# An antibody Fv against the small subunit of exodeoxyribonuclease 7

The binder covered a largely helical surface on the small subunit of exodeoxyribonuclease 7 from Bacteroidota. Methionines, valines and other nonpolar residues formed a patch there, bordered at one end by a cluster of aspartates. All structures and effects described here were computed, and none was checked by experiment.

Target sequence: MAKKENLSYQAAMTELESIMKLLEAGQLDVDDMVKQVQRASELISFCQQKLSKTEEAIAAIFKEDNEA

Starting design: VH: QVQLVQSGAEVKKPGASVKVSCKASGYDFDKNFLSWVRQAPGQGIEWMGWIVALIGLTNYAQKVQGRVTMTTDRSTSTAYMDLRSLRSDDTAVYYCARLEIIDGEGSSVYLTIDVWGQGTTVTVSS VL: DVVMTQSPLSLPVTLGQPASISCRSSQSLLSKRGNTQLNWFQQRPGQSPRRLIYKVSTRASGVPDRFSGSGSGTDFTLKISRVEAEDVGFYYCMQMKSTSITFGGGTKVEIK

Structure prediction before any mutation:
């Protein structure tokens, strides 16, 4: 059984790549295609949020270094 | 209110390219499919392709594969359809259209066109 | 490729009389999860198309109840119970079961 609640940035990107390959193959029924597009949208939002938090953390580190 | 507003009419010579724009407003442009279709004078509607802005996914009709590129500018919620190597039989009114996702029973979904642009007349003549 | 065939191509109708338009698909439009992916559009002279019916029989917002859709599998029908002057134009069916959209060839409704 697979768990997805503790998704890492790398795991999200890997899943997104798999979804894009599946979508680009063009053999999905409309129901499955829409589900995959919706999942891709979720993964992109997750990755964007992860990147924003990392940028905040990096900025905090640089600010600390400059104050030293 | 959902609106799709297209660029103005174009007159082109065979062999040229045309790029039609479609400015969307009133909905989440990124997460929806946007389709392009065309209608030659006195003829029916022909699907050209669709794009999903957020992921850049495209699907082109076989008849125009290799000559068409569909893109978006997400910052302006604008879709573009670029048709190259124009021929006289590319003369048509070009429409953008939003594909609406409607949830059905049992995890099923519907895709339907719910909003159409006003159309852009492209004339290809010598 | 799902082929959509409409009949008739031209449908002259007397004002106030019913009109019936047929659409057939080359394969079932029933999706894996049980929805039938058939739509109807109206295009009045000089205008963009507009949605009339989706999900075979569901009228879009603002569409009068004189328009109705029916059918299943590969055979579908659009009916106008009482044709009005503003109903003149072209009518198209469209399938979305495959990710490559196809339209029917269209039916011209005109007042005779």
């Amino acid at each position: 059984m697979a768990k997805k609640e503790n998704l890492s940035y790398q795991a999200a990107m890997t899943e997104l790549e798999s979804i894009m390959k599946l979508l680009e193959a063009g053999q999905l029924d409309v129901d499955d295609m829409v589900k995959q597009v919706q999942r891709a949208s979720e993964l992109i939002s997750f990755c964007q949020q992860k990147l924003s938090k990392t940028e905040e953390a990096i900025a905090a580190i640089f600010k600390e270094d400059n104050e030293a | 209110q959902v609106q799709l507003v297209q660029s103005g009419a174009e007159v082109k010579k065979p062999g040229a390219s045309v790029k039609v724009s479609c400015k969307a407003s009133g909905y989440d442009f990124d997460k929806n499919f946007l389709s392009w279709v065309r209608q030659a004078p006195g003829q029916g509607i022909e699907w050209m392709g669709w794009i999903v802005a957020l992921i850049g996914l495209t699907n082109y009709a076989q008849k125009v594969q290799g000559r068409v590129t569909m893109t978006t500018d997400r910052s302006t919620s604008t879709a573009y359809m670029d048709l190259r190597s124009l021929r006289s039989d590319d003369t048509a009114v070009y429409y953008c259209a939003r594909l609406e996702i409607i949830d059905g029973e049992g995890s099923s979904v519907y895709l339907t066109i719910d909003v159409w642009g006003q159309g852009t007349t492209v004339t290809v003549s010598s | 490729d799902v082929v959509m065939t409409q009949s008739p191509l031209s449908l002259p109708v007397t004002l106030g009389q019913p009109a019936s338009i047929s659409c057939r698909s080359s394969q079932s439009l029933l999706s894996k999860r049980g929805n039938t992916q058939l739509n109807w559009f109206q295009q009045r002279p000089g205008q963009s198309p507009r949605r009339l019916i989706y999900k075979v029989s569901t009228r879009a917002s603002g569409v009068p109840d004189r328009f109705s859709g029916s059918g299943s599998g590969t055979d579908f029908t659009l009916k106008i119970s009482r044709v009005e002057a503003e109903d003149v134009g072209f009518y198209y069916c469209m399938q979305m079961k495959s990710t490559s959209i196809t339209f029917g060839g269209g039916t011209k409704v005109e007042i005779k």

Numbering is sequential along each chain. Binder residues are marked HC (heavy chain) or LC (light chain), and unmarked residues are the target's. Initially the HC loops lay over the nonpolar patch, including M20, M33, V34, V37 and I44, while the LC loops met the stretch from D29 to M33. Each round was built on, and compared with, the best design so far.

## Round 1

HC I55→A was predicted to be harmless but brought no gain, and was not kept. The CDR-H2 isoleucine had rested against M20 and I44, whereas alanine only grazed S41 and I44. That packing appeared dispensable.

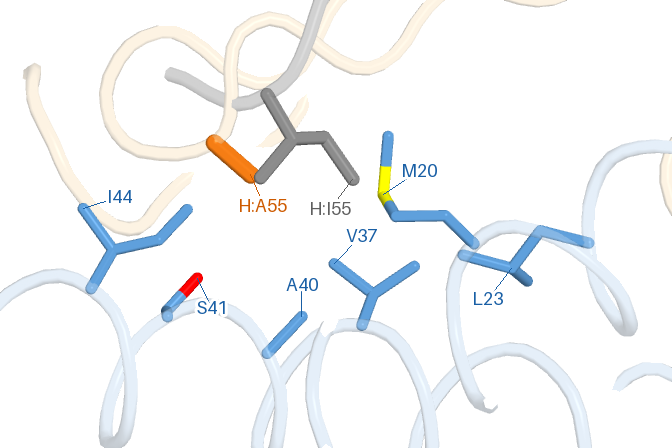
HC I55→A near target M20, S41 and I44, with the old side chain gray, the new one orange and target residues blue. Only one of the repeated predictions is pictured each time, with dashes for its possible hydrogen bonds; the discussion ignores those that don't recur across predictions.

## Round 2

LC G34→Y scored far below the starting design. This CDR-L1 glycine had just brushed D31, and with tyrosine no reliable complex was modelled. The ring may have lacked room, or the loop may have needed glycine's backbone flexibility.

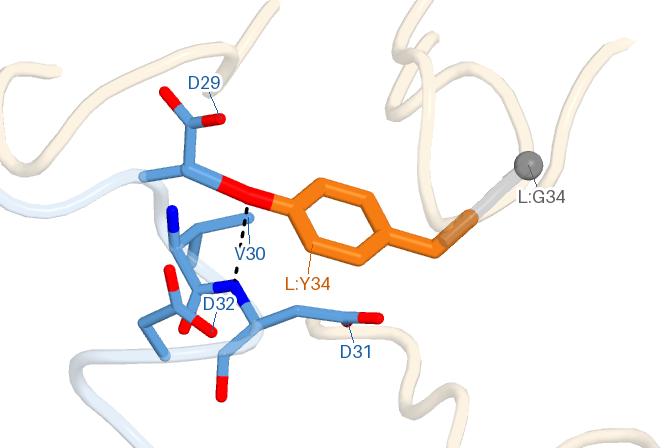
LC G34→Y beside target D29, V30, D31 and D32.

## Round 3

HC L54→K + LC Q37→Y + LC S98→N was predicted to boost binding, and all three were carried forward. HC K54 preserved the leucine's packing on S41 and I44 and added a hydrogen bond to S45, as suits a long chain with a polar tip. LC Y37 kept the glutamine's contact with V30 while also packing against and hydrogen bonding to D31. LC position 98 made no lasting contact in either form.

Nearby, LC N35 gained a hydrogen bond to D31, although backbone bonds to D31 from HC V109 and LC R33 disappeared, as did the salt bridge from LC K32 to D32. This round could not assign the credit to any one mutation.

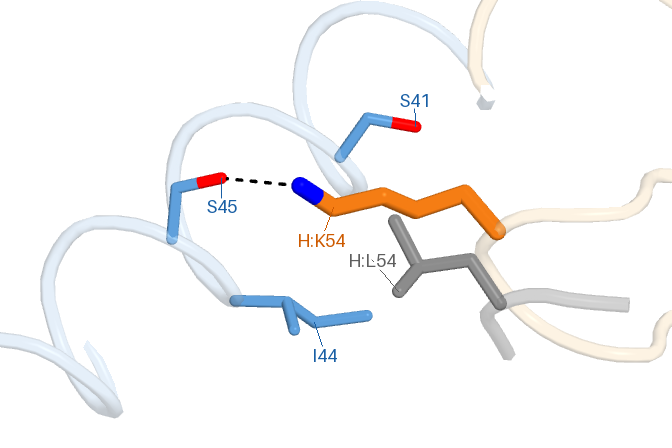
HC L54→K with target S41, I44 and S45.

## Round 4

HC W50→D + HC L111→Y + LC R33→K came out far behind in the prediction, without a dependable binding mode. HC W50 had covered M33, HC L111 had lain against V30 and V34, and LC R33 had formed a salt bridge with D32. Placing a carboxylate against methionine was a plausible cause, though it was not isolated.

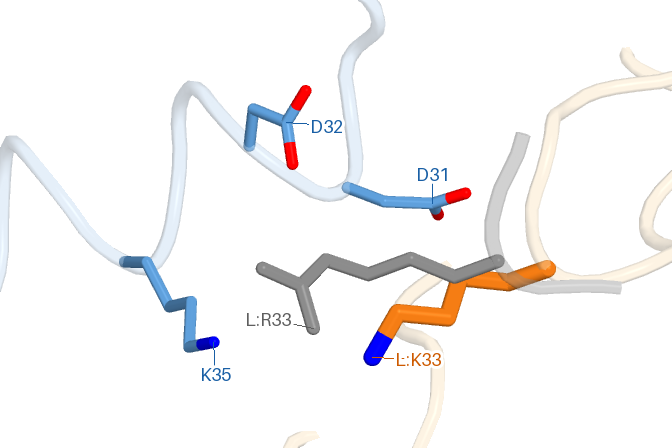
LC R33→K near target D31, D32 and K35.

## Round 5

HC L57→Y scored about level with the best design so far and was set aside. Tyrosine retained the leucine's contact with L23, reached M20 and hydrogen bonded to the L23 backbone. Meanwhile HC I101 lost Q38, which may have offset these additions.

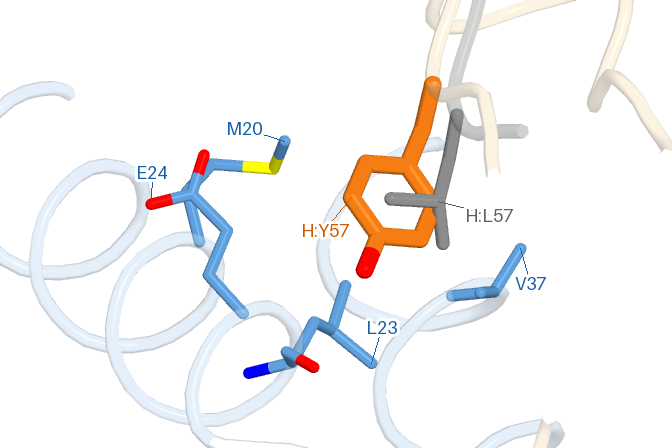
HC L57→Y among target M20, L23, E24 and V37.

## Round 6

HC V52→W + HC I101→A + LC S31→H was predicted to be very harmful, and no trustworthy complex emerged. HC V52 had sat against V37, HC I101 against V34 and Q38, and LC S31 had hydrogen bonded to D31. Crowding by the new rings or a gap left by alanine could each have contributed.

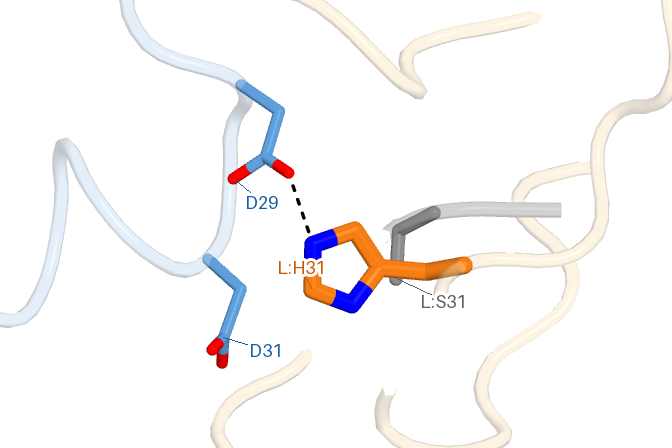
LC S31→H beside target D29 and D31.

## Round 7

HC F33→M + HC S108→D + HC V109→H was predicted to diminish binding. The CDR-H1 phenylalanine had spanned target M33 and V37, but its replacement only skimmed target M33. In CDR-H3, HC D108 made no stable contact, HC H109 kept V34 but lost K35, and HC S107 lost its backbone hydrogen bond to K35. Thinner coverage at either site might have explained the decline.

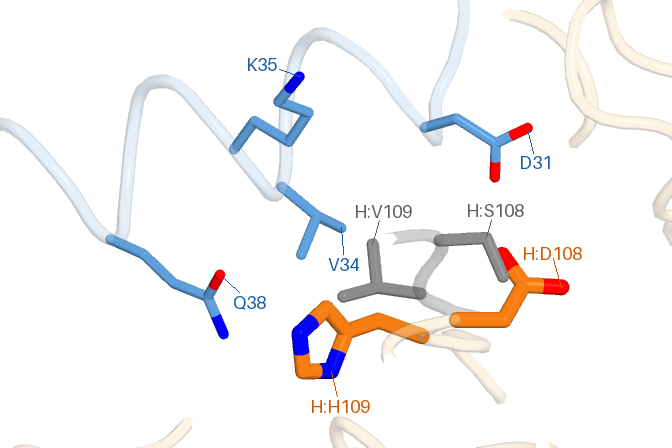
HC V109→H and HC S108→D with target D31, V34, K35 and Q38.

## Round 8

LC N35→D scored far below the best design so far. Asparagine had hydrogen bonded to D31, whereas aspartate held no lasting contact. Exchanging an amide donor for a like charge probably repelled D31. LC R33 gained a salt bridge to D31, but the distant HC K54 lost I44 and S45, suggesting a wider disturbance.

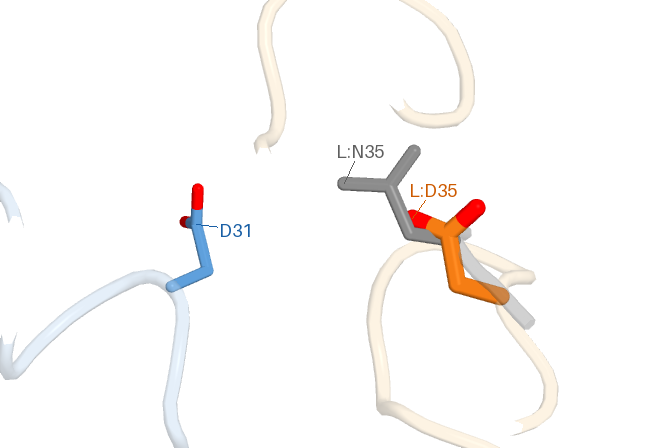
LC N35→D next to target D31.

## Round 9

HC I55→Q + HC L111→F + LC K97→W fell far behind in the prediction and gave no credible pose. The original residues had met M20 and I44, V30 and V34, and the V30 backbone, respectively. Introducing aromatic rings at both positions near V30 may have overfilled that region.

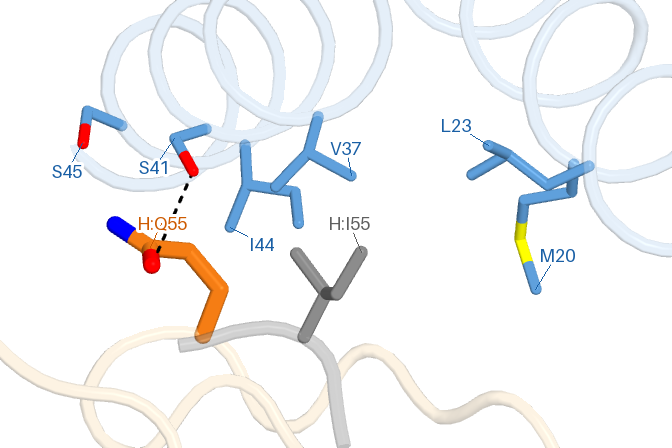
HC I55→Q among target M20, L23, V37, S41, I44 and S45.

## Round 10

HC L111→A was predicted to be harmful. Leucine had fitted against V30 and V34, which alanine scarcely reached, and a new salt bridge from LC K97 to D29 did not make up the loss. This CDR-H3 position seemed to need a nonpolar side chain large enough to meet both valines.

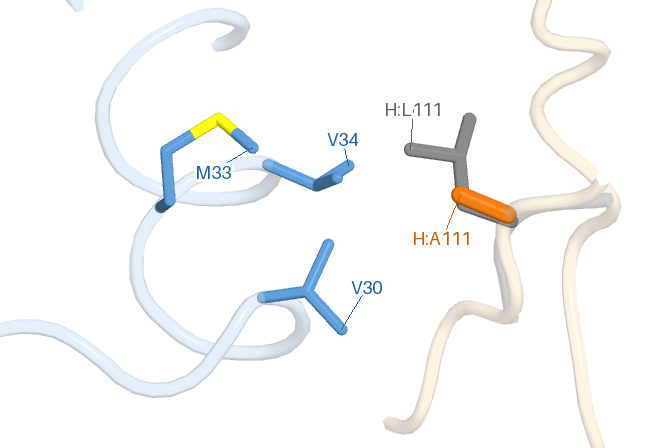
HC L111→A with target V30, M33 and V34.

## Round 11

LC K97→V came out ahead in the prediction and was carried forward. Both residues made the same backbone-to-backbone hydrogen bond with V30, so the contacts did not explain the gain. A compact, uncharged side chain may have supported CDR-L3 better.

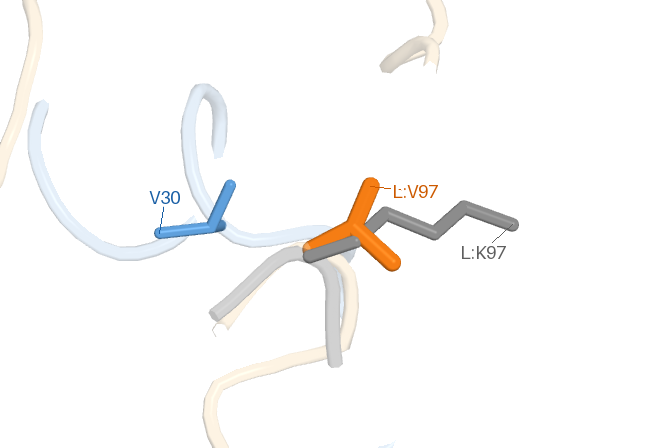
LC K97→V beside target V30.

## Round 12

HC F33→V was predicted to diminish binding sharply, leaving no convincing complex. Valine is nonpolar too, but probably could not replace the ring's broad contact with target M33 and V37. That reading also fitted the weak contact made by methionine in round 7.

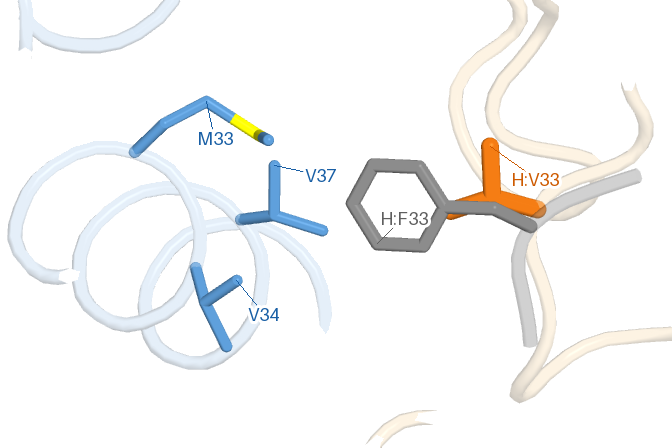
HC F33→V with target M33, V34 and V37.

## Round 13

LC Y37→F scored below the best design so far. The ring still lay against V30 and D31, but the hydrogen bond to D31 was gone. Because only the hydroxyl was removed, the comparison supported a real role for that bond in the model.

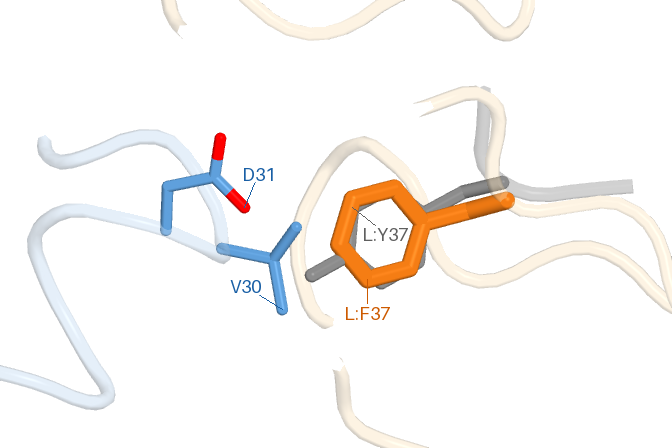
LC Y37→F against target V30 and D31.

## Round 14

HC I113→M + LC R33→G + LC T99→S came out behind in the prediction. HC position 113 stayed clear of the target. LC G33 made a backbone hydrogen bond to D31 but gave up arginine's packing there and its salt bridge with D32. LC S99 only brushed L28 through V30 and M33, where threonine had packed against V30 and M33. Either LC change could have been responsible.

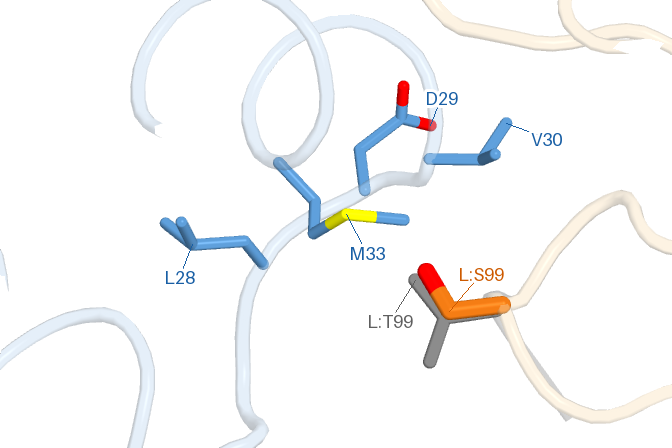
LC T99→S near target L28, D29, V30 and M33.

## Round 15

HC I101→V was predicted to be essentially neutral and was not retained. Isoleucine had packed against V34, while the shorter valine only grazed V34 and Q38. Close packing here evidently mattered less than at HC position 111.

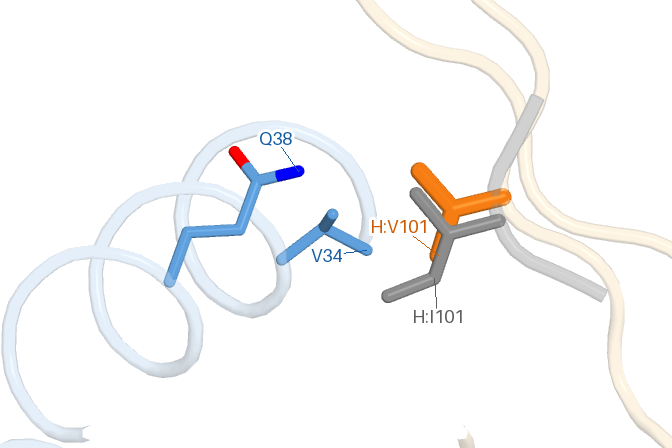
HC I101→V with target V34 and Q38.

## Round 16

HC L111→P + LC R33→S + LC T99→D was predicted to be severely harmful, with no well-defined complex. Together these mutations replaced the leucine on V30 and V34, removed the arginine paired with D32, and put a negative charge where threonine had met V30 and M33. Each was a plausible liability.

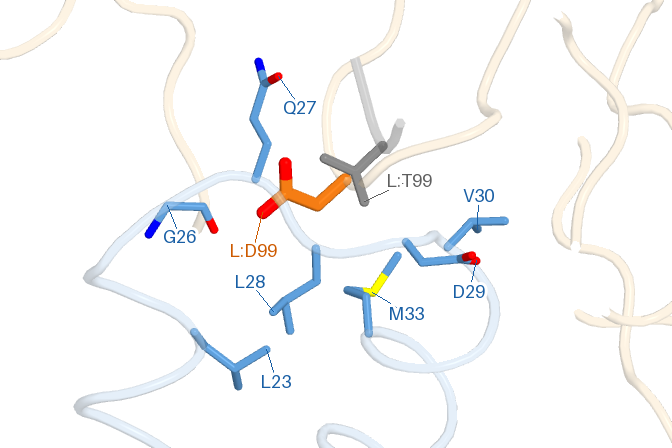
LC T99→D near target L23, G26, Q27, L28, D29, V30 and M33.

## Round 17

HC S108→D + LC Y37→L + LC V97→L scored far below the best design so far and yielded no reliable pose. HC S108 had only brushed K35, and LC V97 had bonded to V30 through its backbone. Leucine at LC position 37 lacked both the ring and the hydroxyl that had engaged D31, making it a reasonable but unproven suspect.

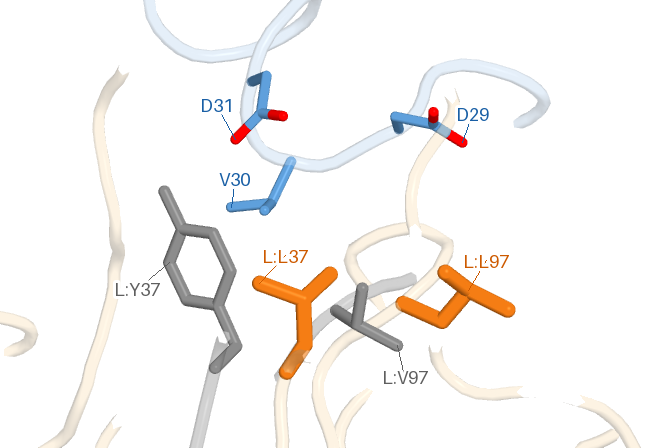
LC Y37→L and LC V97→L beside target D29, V30 and D31.

## Round 18

HC G56→N + HC L57→Y + LC T99→S was predicted to be helpful, and all three were kept. HC N56 lightly touched M20, where glycine had made no lasting contact. HC Y57 extended the leucine's packing from L23 to M33 and V37. LC S99 kept M33 and traded packing on V30 for hydrogen bonds to the L28 and V30 backbone.

The tyrosine had been neutral in round 5 and the serine part of a losing set in round 14, each with different contacts. Their effects may therefore have depended on their surroundings.

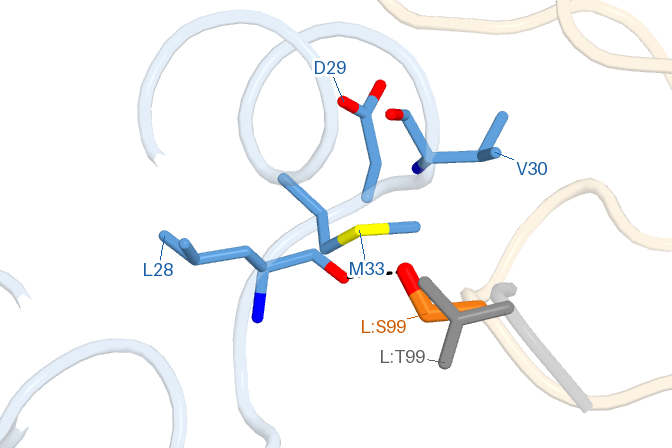
LC T99→S with target L28, D29, V30 and M33.

## The final design

The best design overall combined the mutations of rounds 3, 11 and 18. It scored far above the start, and its interface was modelled with confidence.

Final design: VH: QVQLVQSGAEVKKPGASVKVSCKASGYDFDKNFLSWVRQAPGQGIEWMGWIVAKINYTNYAQKVQGRVTMTTDRSTSTAYMDLRSLRSDDTAVYYCARLEIIDGEGSSVYLTIDVWGQGTTVTVSS VL: DVVMTQSPLSLPVTLGQPASISCRSSQSLLSKRGNTYLNWFQQRPGQSPRRLIYKVSTRASGVPDRFSGSGSGTDFTLKISRVEAEDVGFYYCMQMVNSSITFGGGTKVEIK

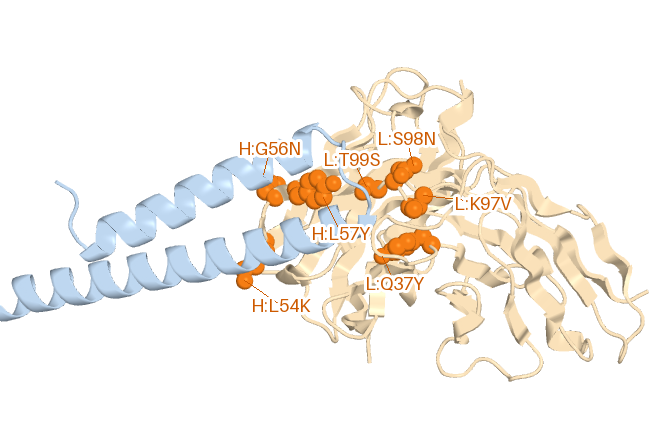
The whole final complex, with the target pale blue, the binder pale orange and side chains that differ from the start as orange spheres.

## What the target wants

On the nonpolar patch, the predictions favored an aromatic ring at HC 33 over target M33 and V37, and leucine at HC 111 against V30 and V34. Shrinking either was costly, while larger rings at HC 111 appeared only in failed combinations. HC 55 and HC 101 tolerated smaller side chains. HC W50, V52, K54 and Y57 completed the coverage, though their separate contributions to the final design were not established.

At the acidic end, the predictions favored hydrogen bond donors around D31, especially asparagine at LC 35 and tyrosine at LC 37, supported by LC S31 and by LC R33 pairing with D32. CDR-L3 did best with valine at LC 97 and, in the final combination, serine at LC 99 bonding to the target backbone. The clearest things to avoid were a negative charge facing D31, loss of the LC Y37 hydroxyl, and a bulky replacement for LC G34.